The target is the HMA domain-containing protein from Candidatus Collierbacteria, or possibly one domain of it: MKINNLSFLINDMHCKSCIKIIEATLSEIPGVKITDSDFKKKTVSITYNIDTTTPEILINTIKEIGYKAEIV

The starting binder is a nanobody (VHH), numbered sequentially along its chain: EVQLQASGGGLVQPGGSLRLSCAASGITISDYSMSWYRQAPGKQREVVATIFRSGRLLYQDSVEGRFTISRDMAKNTVYLQMNSLKPEDTAVYFCNAFRVGSSVNSYWGQGTQVTVSS

In silico complex, binder last:
Amino acid sequence: MKINNLSFLINDMHCKSCIKIIEATLSEIPGVKITDSDFKKKTVSITYNIDTTTPEILINTIKEIGYKAEIV
Amino acid sequence: EVQLQASGGGLVQPGGSLRLSCAASGITISDYSMSWYRQAPGKQREVVATIFRSGRLLYQDSVEGRFTISRDMAKNTVYLQMNSLKPEDTAVYFCNAFRVGSSVNSYWGQGTQVTVSS
Repeated sequence: MKINNLSFLINDMHCKSCIKIIEATLSEIPGVKITDSDFKKKTVSITYNIDTTTPEILINTIKEIGYKAEIV
Repeated sequence: EVQLQASGGGLVQPGGSLRLSCAASGITISDYSMSWYRQAPGKQREVVATIFRSGRLLYQDSVEGRFTISRDMAKNTVYLQMNSLKPEDTAVYFCNAFRVGSSVNSYWGQGTQVTVSS
């Protein structure tokens, strides 16, 4: 089992409830843990299990709830 | 063709209640996580409530205790019960169907207007 770190920049995160749904949605994915979030910087950081998901799936999940994510 | 039809909005006095419905066709809502979003004039869209496919619930802080999201699998419909309405709740309300951890596209419904005014 191998764990990677990943940070997202989500510039269209325009309210504090936005960060709650992004964190909750990512946490629904097996093997994903939220490690940090910063509303002012528009960033969310996670660890994920490379056997259960990929960065592409994570970006798409954020897109499906209405936000654009860039890996930083 | 997938359609999410939001309805049940209207004009209501402060302290009043409304129940919004989001009827889905072209998808089975048990396969999706469902959200209500709202957008007030001059503001950006914000999430109000979510019911994940797992049944986990999430509410925006300003509505927790006043709003309840629910679903009826038999009617393929998601509801938002809104109690103790305030003028700040005035907005167009939209529903959204999405899947977590998948490449399946999400769907957005047309909105229904909620106006809270004395």

All structures and changes in binding described here come from computation, not experiment.

Round 1 makes the edit L57→P in the binder's CDR2, and predicted affinity decreases. Neither residue keeps a steady contact with the target, but nearby S54 loses its hydrogen bond to target E28, and R56 its packing against target A24. Proline restricts the backbone and lacks an amide hydrogen, so it may displace its neighbours. The starting design stays.

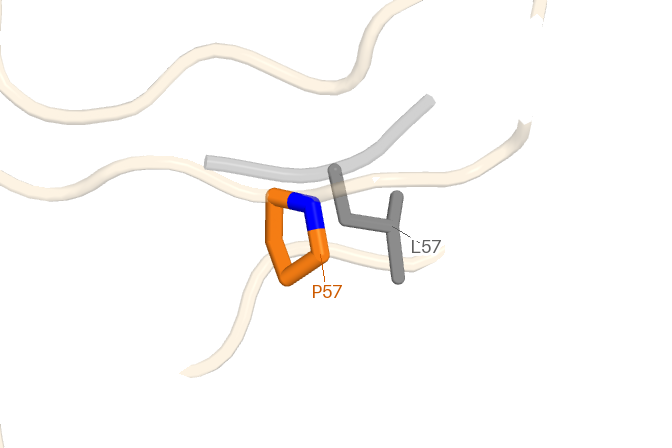
L57→P, with the old side chain in gray and the new in orange; target residues, blue in close-ups, are too distant to appear here. Each close-up shows one of several predicted models, with close polar atoms joined by dashes; the discussion ignores those that don't recur across predictions.

In round 2, F98→T in CDR3 is predicted to weaken binding. The phenylalanine rests against E64 and I65 on a target helix, whereas threonine makes no lasting contact, and the binder shifts its pose. The small polar side chain probably cannot fill the space the ring leaves. The edit is dropped.

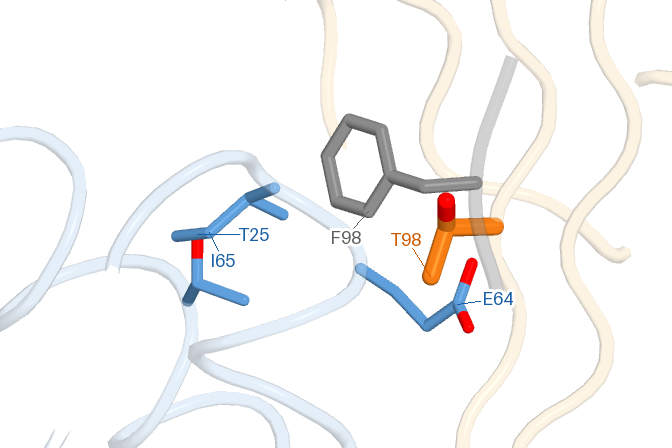
F98→T beside target T25, E64 and I65.

Round 3 combines F52→Y in CDR2 with F98→L and S102→T in CDR3, and the design is predicted to bind better. Y52 keeps the ring's packing against target A24, T25 and E28, and adds hydrogen bonds to T25 and the backbone of I21. L98 only grazes the target, position 102 remains at the fringe, and the pose shifts. The new hydrogen bonds are a plausible source of the gain, though this round cannot separate the edits. All three are carried forward.

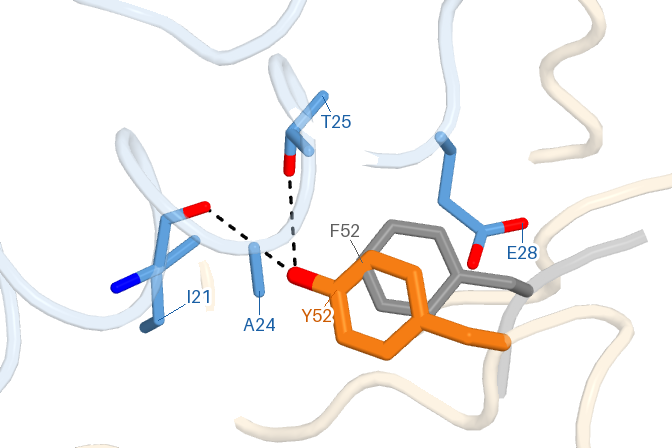
F52→Y with target I21, A24, T25 and E28.

With V104→I in CDR3, round 4 increases predicted affinity. Valine lies against target N60, and isoleucine, one carbon larger, also reaches I57 on the same helix. Elsewhere, binder S33 and the backbone of R53 gain hydrogen bonds to target E28. Both the added hydrophobic contact and these adjustments may contribute. This becomes the best design so far.

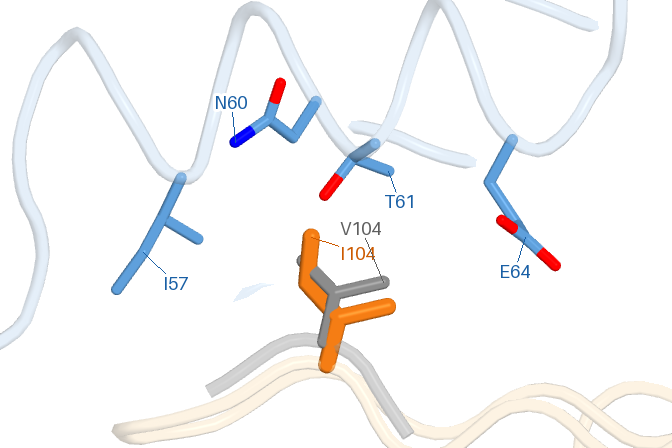
V104→I with target I57, N60, T61 and E64.

Round 5 tries Y52→F, L57→I and I104→V, which together are predicted to be deleterious. F52 retains its packing but cannot hydrogen-bond to target I21 or T25. Binder position 57 still has no steady partner, while V104 meets target I57, N60, T61 and E64. Broader contact there evidently does not ensure a better design, and the set is discarded.

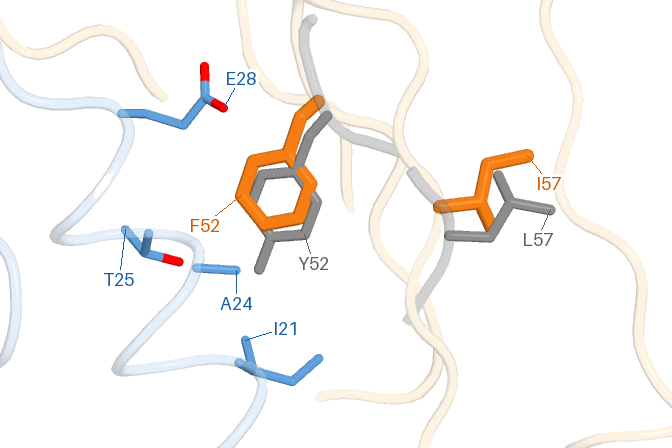
Y52→F and L57→I, shown with target I21, A24, T25 and E28.

Round 6 makes Y52→F alone, and the binder is predicted to bind more weakly. The ring still sits against target A24 and E28, but the hydrogen bonds to I21 and T25 disappear, along with the packing against T25. Since the two residues differ only by a hydroxyl, this is good evidence that the group matters: it appears to suit a helix face that offers polar partners beside nonpolar surface. Y52 is kept.

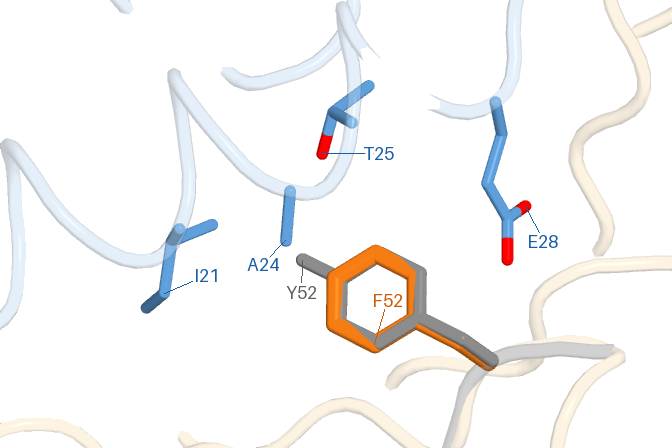
Y52→F against target I21, A24, T25 and E28.

In round 7, the CDR3 edit V100→I is predicted to bind worse. Both side chains nestle against target I29 and T61, so the extra carbon finds no new partner. Meanwhile, binder R53 and D61 lose hydrogen bonds to target E28 and S17, respectively. Valine may already fill this site, with anything larger nudging the interface out of place, and it is retained.

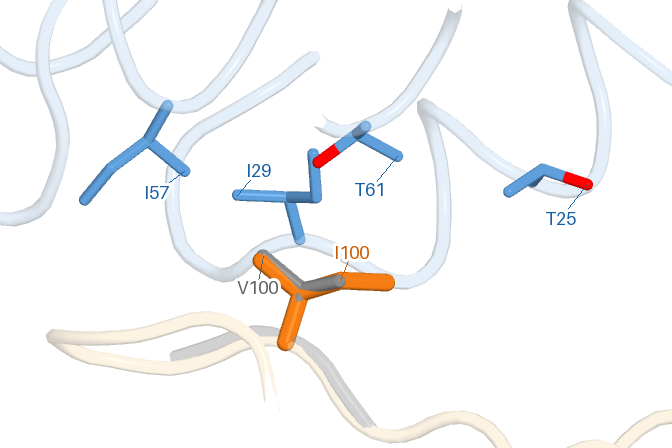
V100→I among target T25, I29, I57 and T61.

Round 8 brings Y59→V in CDR2 together with G101→V and I104→N in CDR3, and predicted affinity decreases sharply. Positions 59 and 101 only brush the target before and after, but N104 gives up the packing against target I57 and N60. Hydrogen bonds from binder S33 and R53 to target E28, and from W108 to target E64, also go. Losing a hydrophobic contact is a likely cost, although the other edits may share the blame. None is kept.

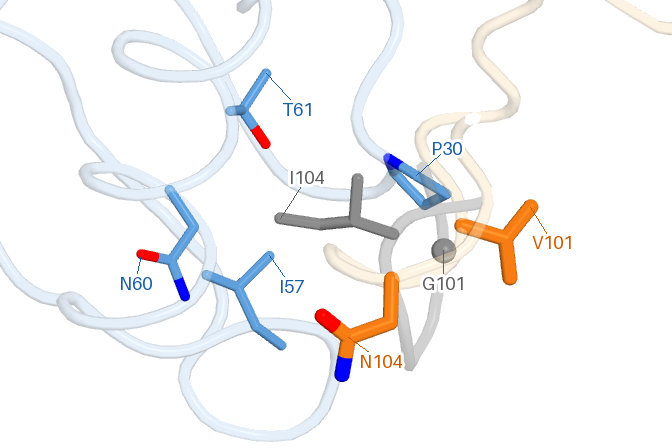
I104→N and G101→V with target P30, I57, N60 and T61.

The edits of round 9, Y52→F, R53→K and S106→T, are predicted to weaken binding. F52 again lacks the hydroxyl's hydrogen bonds. In CDR2, R53 holds target E28 through a salt bridge, packing and a backbone hydrogen bond, whereas lysine hardly reaches it despite having the same charge. In CDR3, T106 stays against target E64 but loses serine's hydrogen bond. Each edit removes a polar interaction, so their shares are unclear, and the best design so far is unchanged.

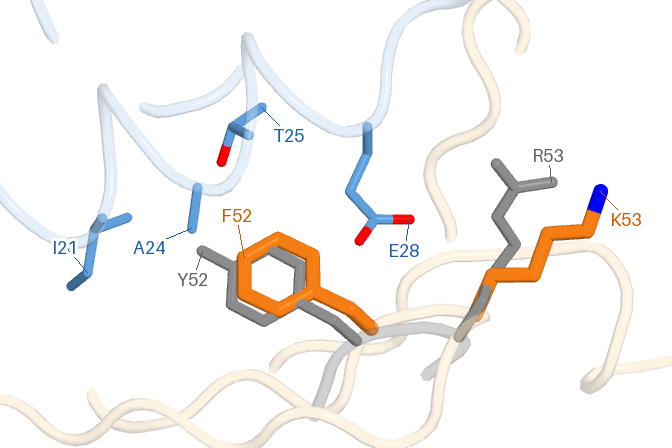
Y52→F and R53→K near target I21, A24, T25 and E28.

Round 10 introduces T102→Y, and the binder is predicted to bind more tightly. Threonine only skims target I57, while tyrosine settles against T52 in a target loop. The longer side chain seems to extend the interface to a surface that threonine cannot reach. Y102 joins the best design so far.

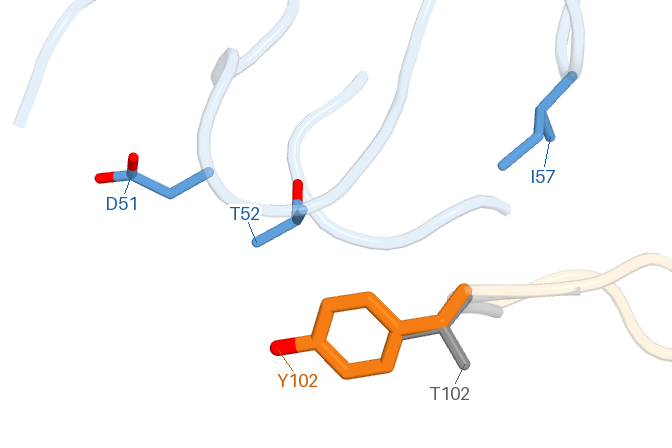
T102→Y with target D51, T52 and I57.

R56→I, the CDR2 edit of round 11, is predicted to be neutral. Arginine makes only glancing contact with target A24, and isoleucine has no steady partner, so there is apparently little to lose here. R56 stays.

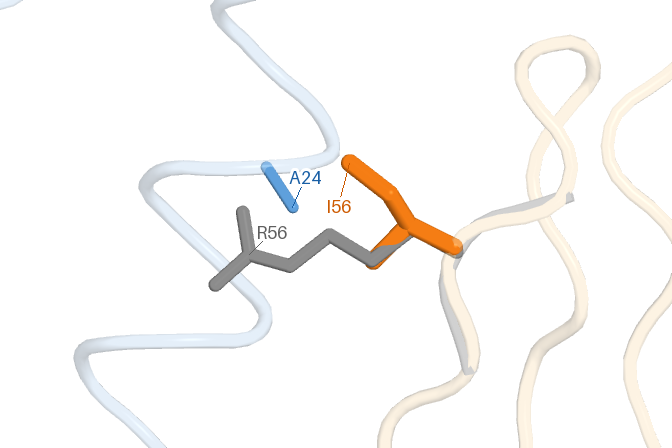
R56→I near target A24.

Round 12 combines Y59→D, L98→S and S103→W, and the design is predicted to bind far worse. The original residues all touch the target only lightly, and the variant cannot be placed on the target with confidence, so contacts do not explain the result. The edits might disturb the binder's own loops or crowd the interface. All are discarded.

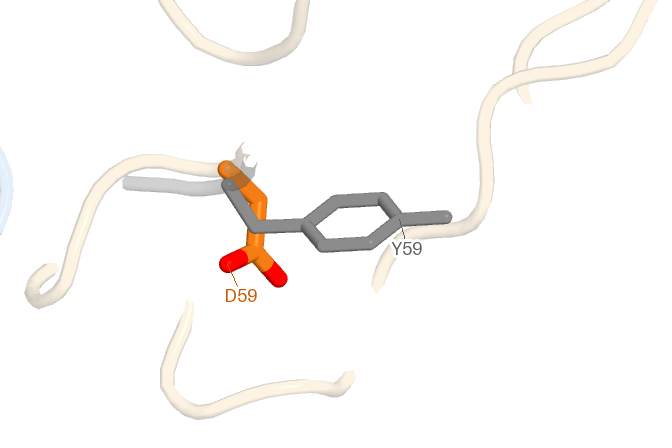
Y59→D, with no target residue near enough to be drawn.

In round 13, Y102→R leaves predicted affinity about the same. Packing against target T52 gives way to a hydrogen bond with the backbone of target D51. Taken with the threonine result, this suggests that reaching the loop matters more than having an aromatic ring. Y102 remains.

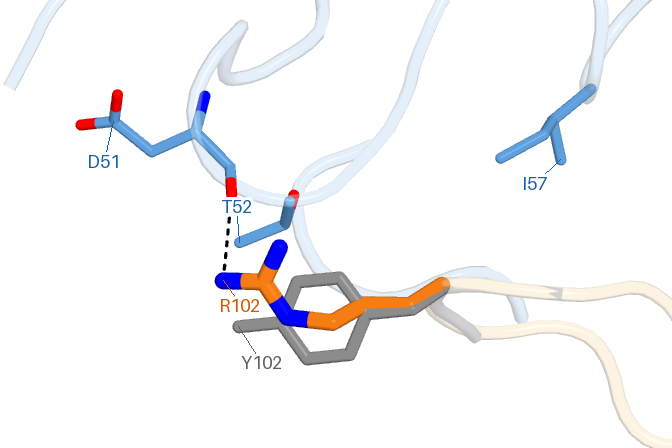
Y102→R with target D51, T52 and I57.

Round 14 makes G101→H, with no appreciable change in predicted binding. Glycine lies just within reach of target P30, T52 and I57, and histidine leans on P30. There is room for a side chain, but its contact may be too peripheral to help, or offset by the loss of glycine's flexibility. The edit is not adopted.

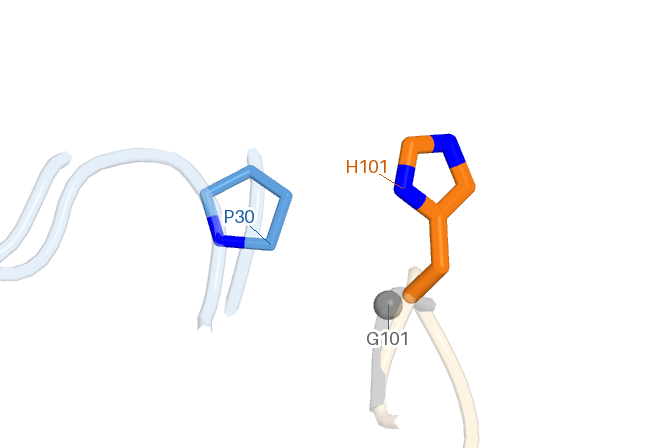
G101→H beside target P30.

Round 15 joins R56→F, V100→I and I104→V, and predicted affinity decreases. F56, like arginine, scarcely meets target A24, and I100 keeps the same partners as valine. I104, which in the current model rests only on target N60, gives way to a valine that also meets E64, while binder Y102 loses its packing against target T52. The result agrees with rounds 4 and 7, where single edits favor I104 and V100. The set is dropped.

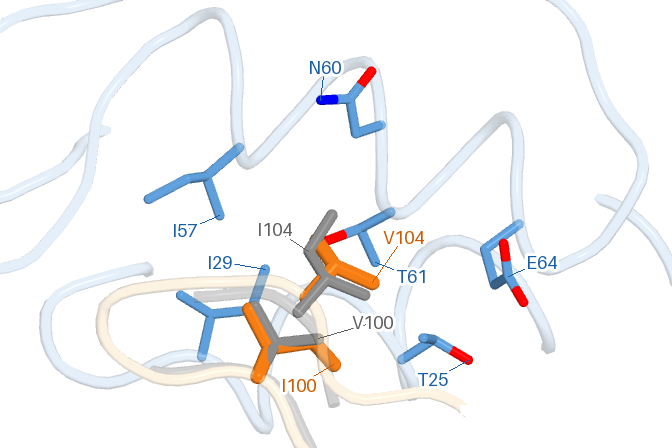
V100→I and I104→V with target T25, I29, I57, N60, T61 and E64.

In round 16, R53→F is predicted to be deleterious. Arginine engages target E28 through a salt bridge, hydrogen bonds and packing, whereas phenylalanine makes only faint contact. Binder S33 also loses its hydrogen bond to E28, and a new one from S54 apparently does not compensate. An uncharged ring seems a poor partner for this acidic residue, and R53 stays.

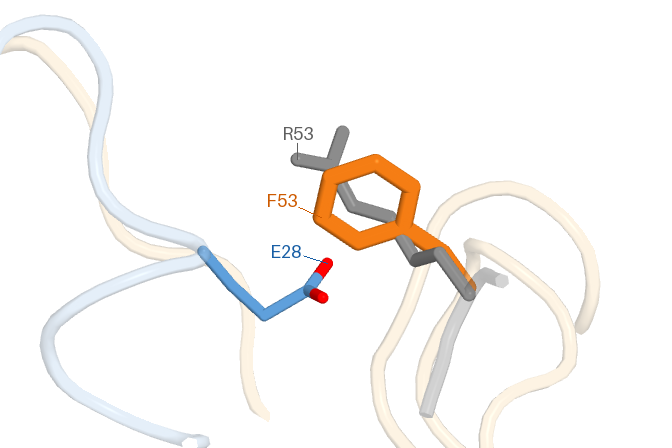
R53→F beside target E28.

Round 17 tests S103→R in CDR3, which is predicted to bind about equally well. Either residue merely brushes target I57. Binder R53 loses a hydrogen bond to the backbone of target E28, and Y102 its packing against target T52, a reminder that a single modelled contact can vanish without a clear cost. S103 is retained.

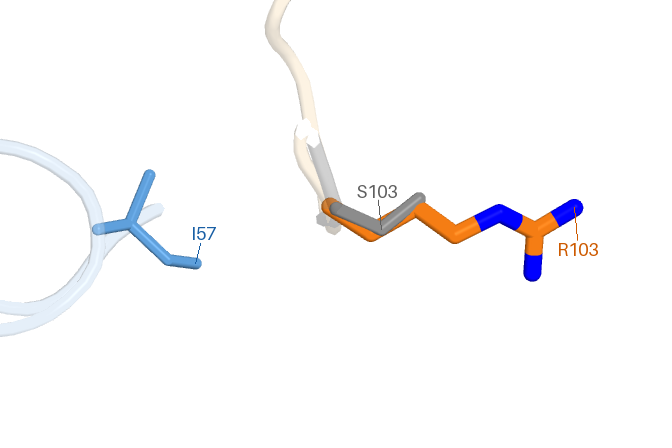
S103→R near target I57.

With S106→I in round 18, the binder is predicted to bind more weakly. Isoleucine still lies against target E64 but has no hydroxyl to hydrogen-bond with it, and binder W108 loses its own bond to E64. The carboxylate appears to need a well-placed donor, which even threonine does not supply in round 9. S106 stays.

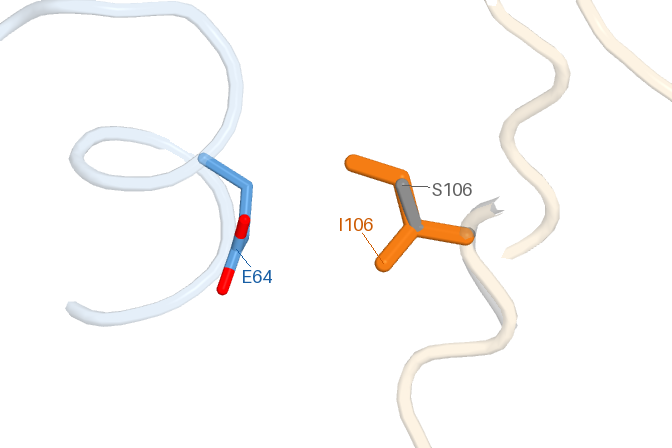
S106→I beside target E64.

The best design overall is the one from round 10, which differs from the start by F52→Y, F98→L, S102→Y and V104→I. Its interface is modelled with confidence, and it is predicted to bind far better than the starting design.

Its sequence is: EVQLQASGGGLVQPGGSLRLSCAASGITISDYSMSWYRQAPGKQREVVATIYRSGRLLYQDSVEGRFTISRDMAKNTVYLQMNSLKPEDTAVYFCNALRVGYSINSYWGQGTQVTVSS

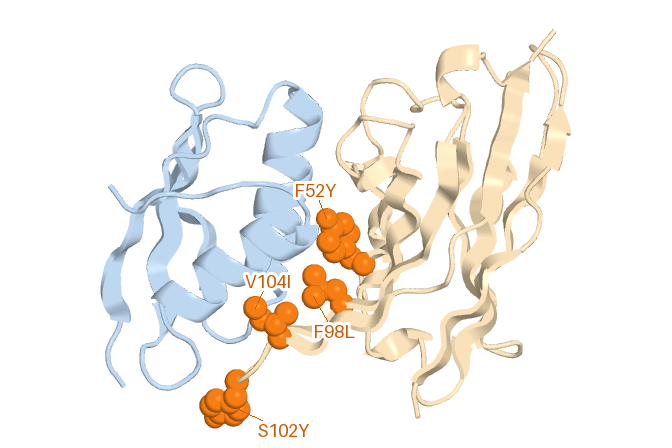
The final complex, with the target in pale blue, the binder in pale orange and the side chains that differ from the start as orange spheres.

The predictions favor a binder that covers two target helices with close packing and well-placed hydrogen bonds. On one helix, they favor tyrosine at binder position 52, bonding to target I21 and T25, and arginine at 53, pairing with target E28 alongside binder S33. Toward the other, they favor a compact valine at 100 against target I29 and T61, isoleucine at 104 near target I57 and N60, and serine at 106, which shares target E64 with binder W108. A long side chain at 102, tyrosine or arginine, reaches the target loop at D51 and T52. Binder Y37, V47, L58 and D61 complete the modelled interface, though no edit tests them.

The predictions disfavor removing the polar groups at binder positions 52, 53 and 106, enlarging V100 and placing proline at 57. They also disfavor small polar residues at 98 and possibly 104, although the evidence for asparagine at 104 comes only from combined edits. Positions 56, 101 and 103 tolerate the single edits tried, with no predicted gain.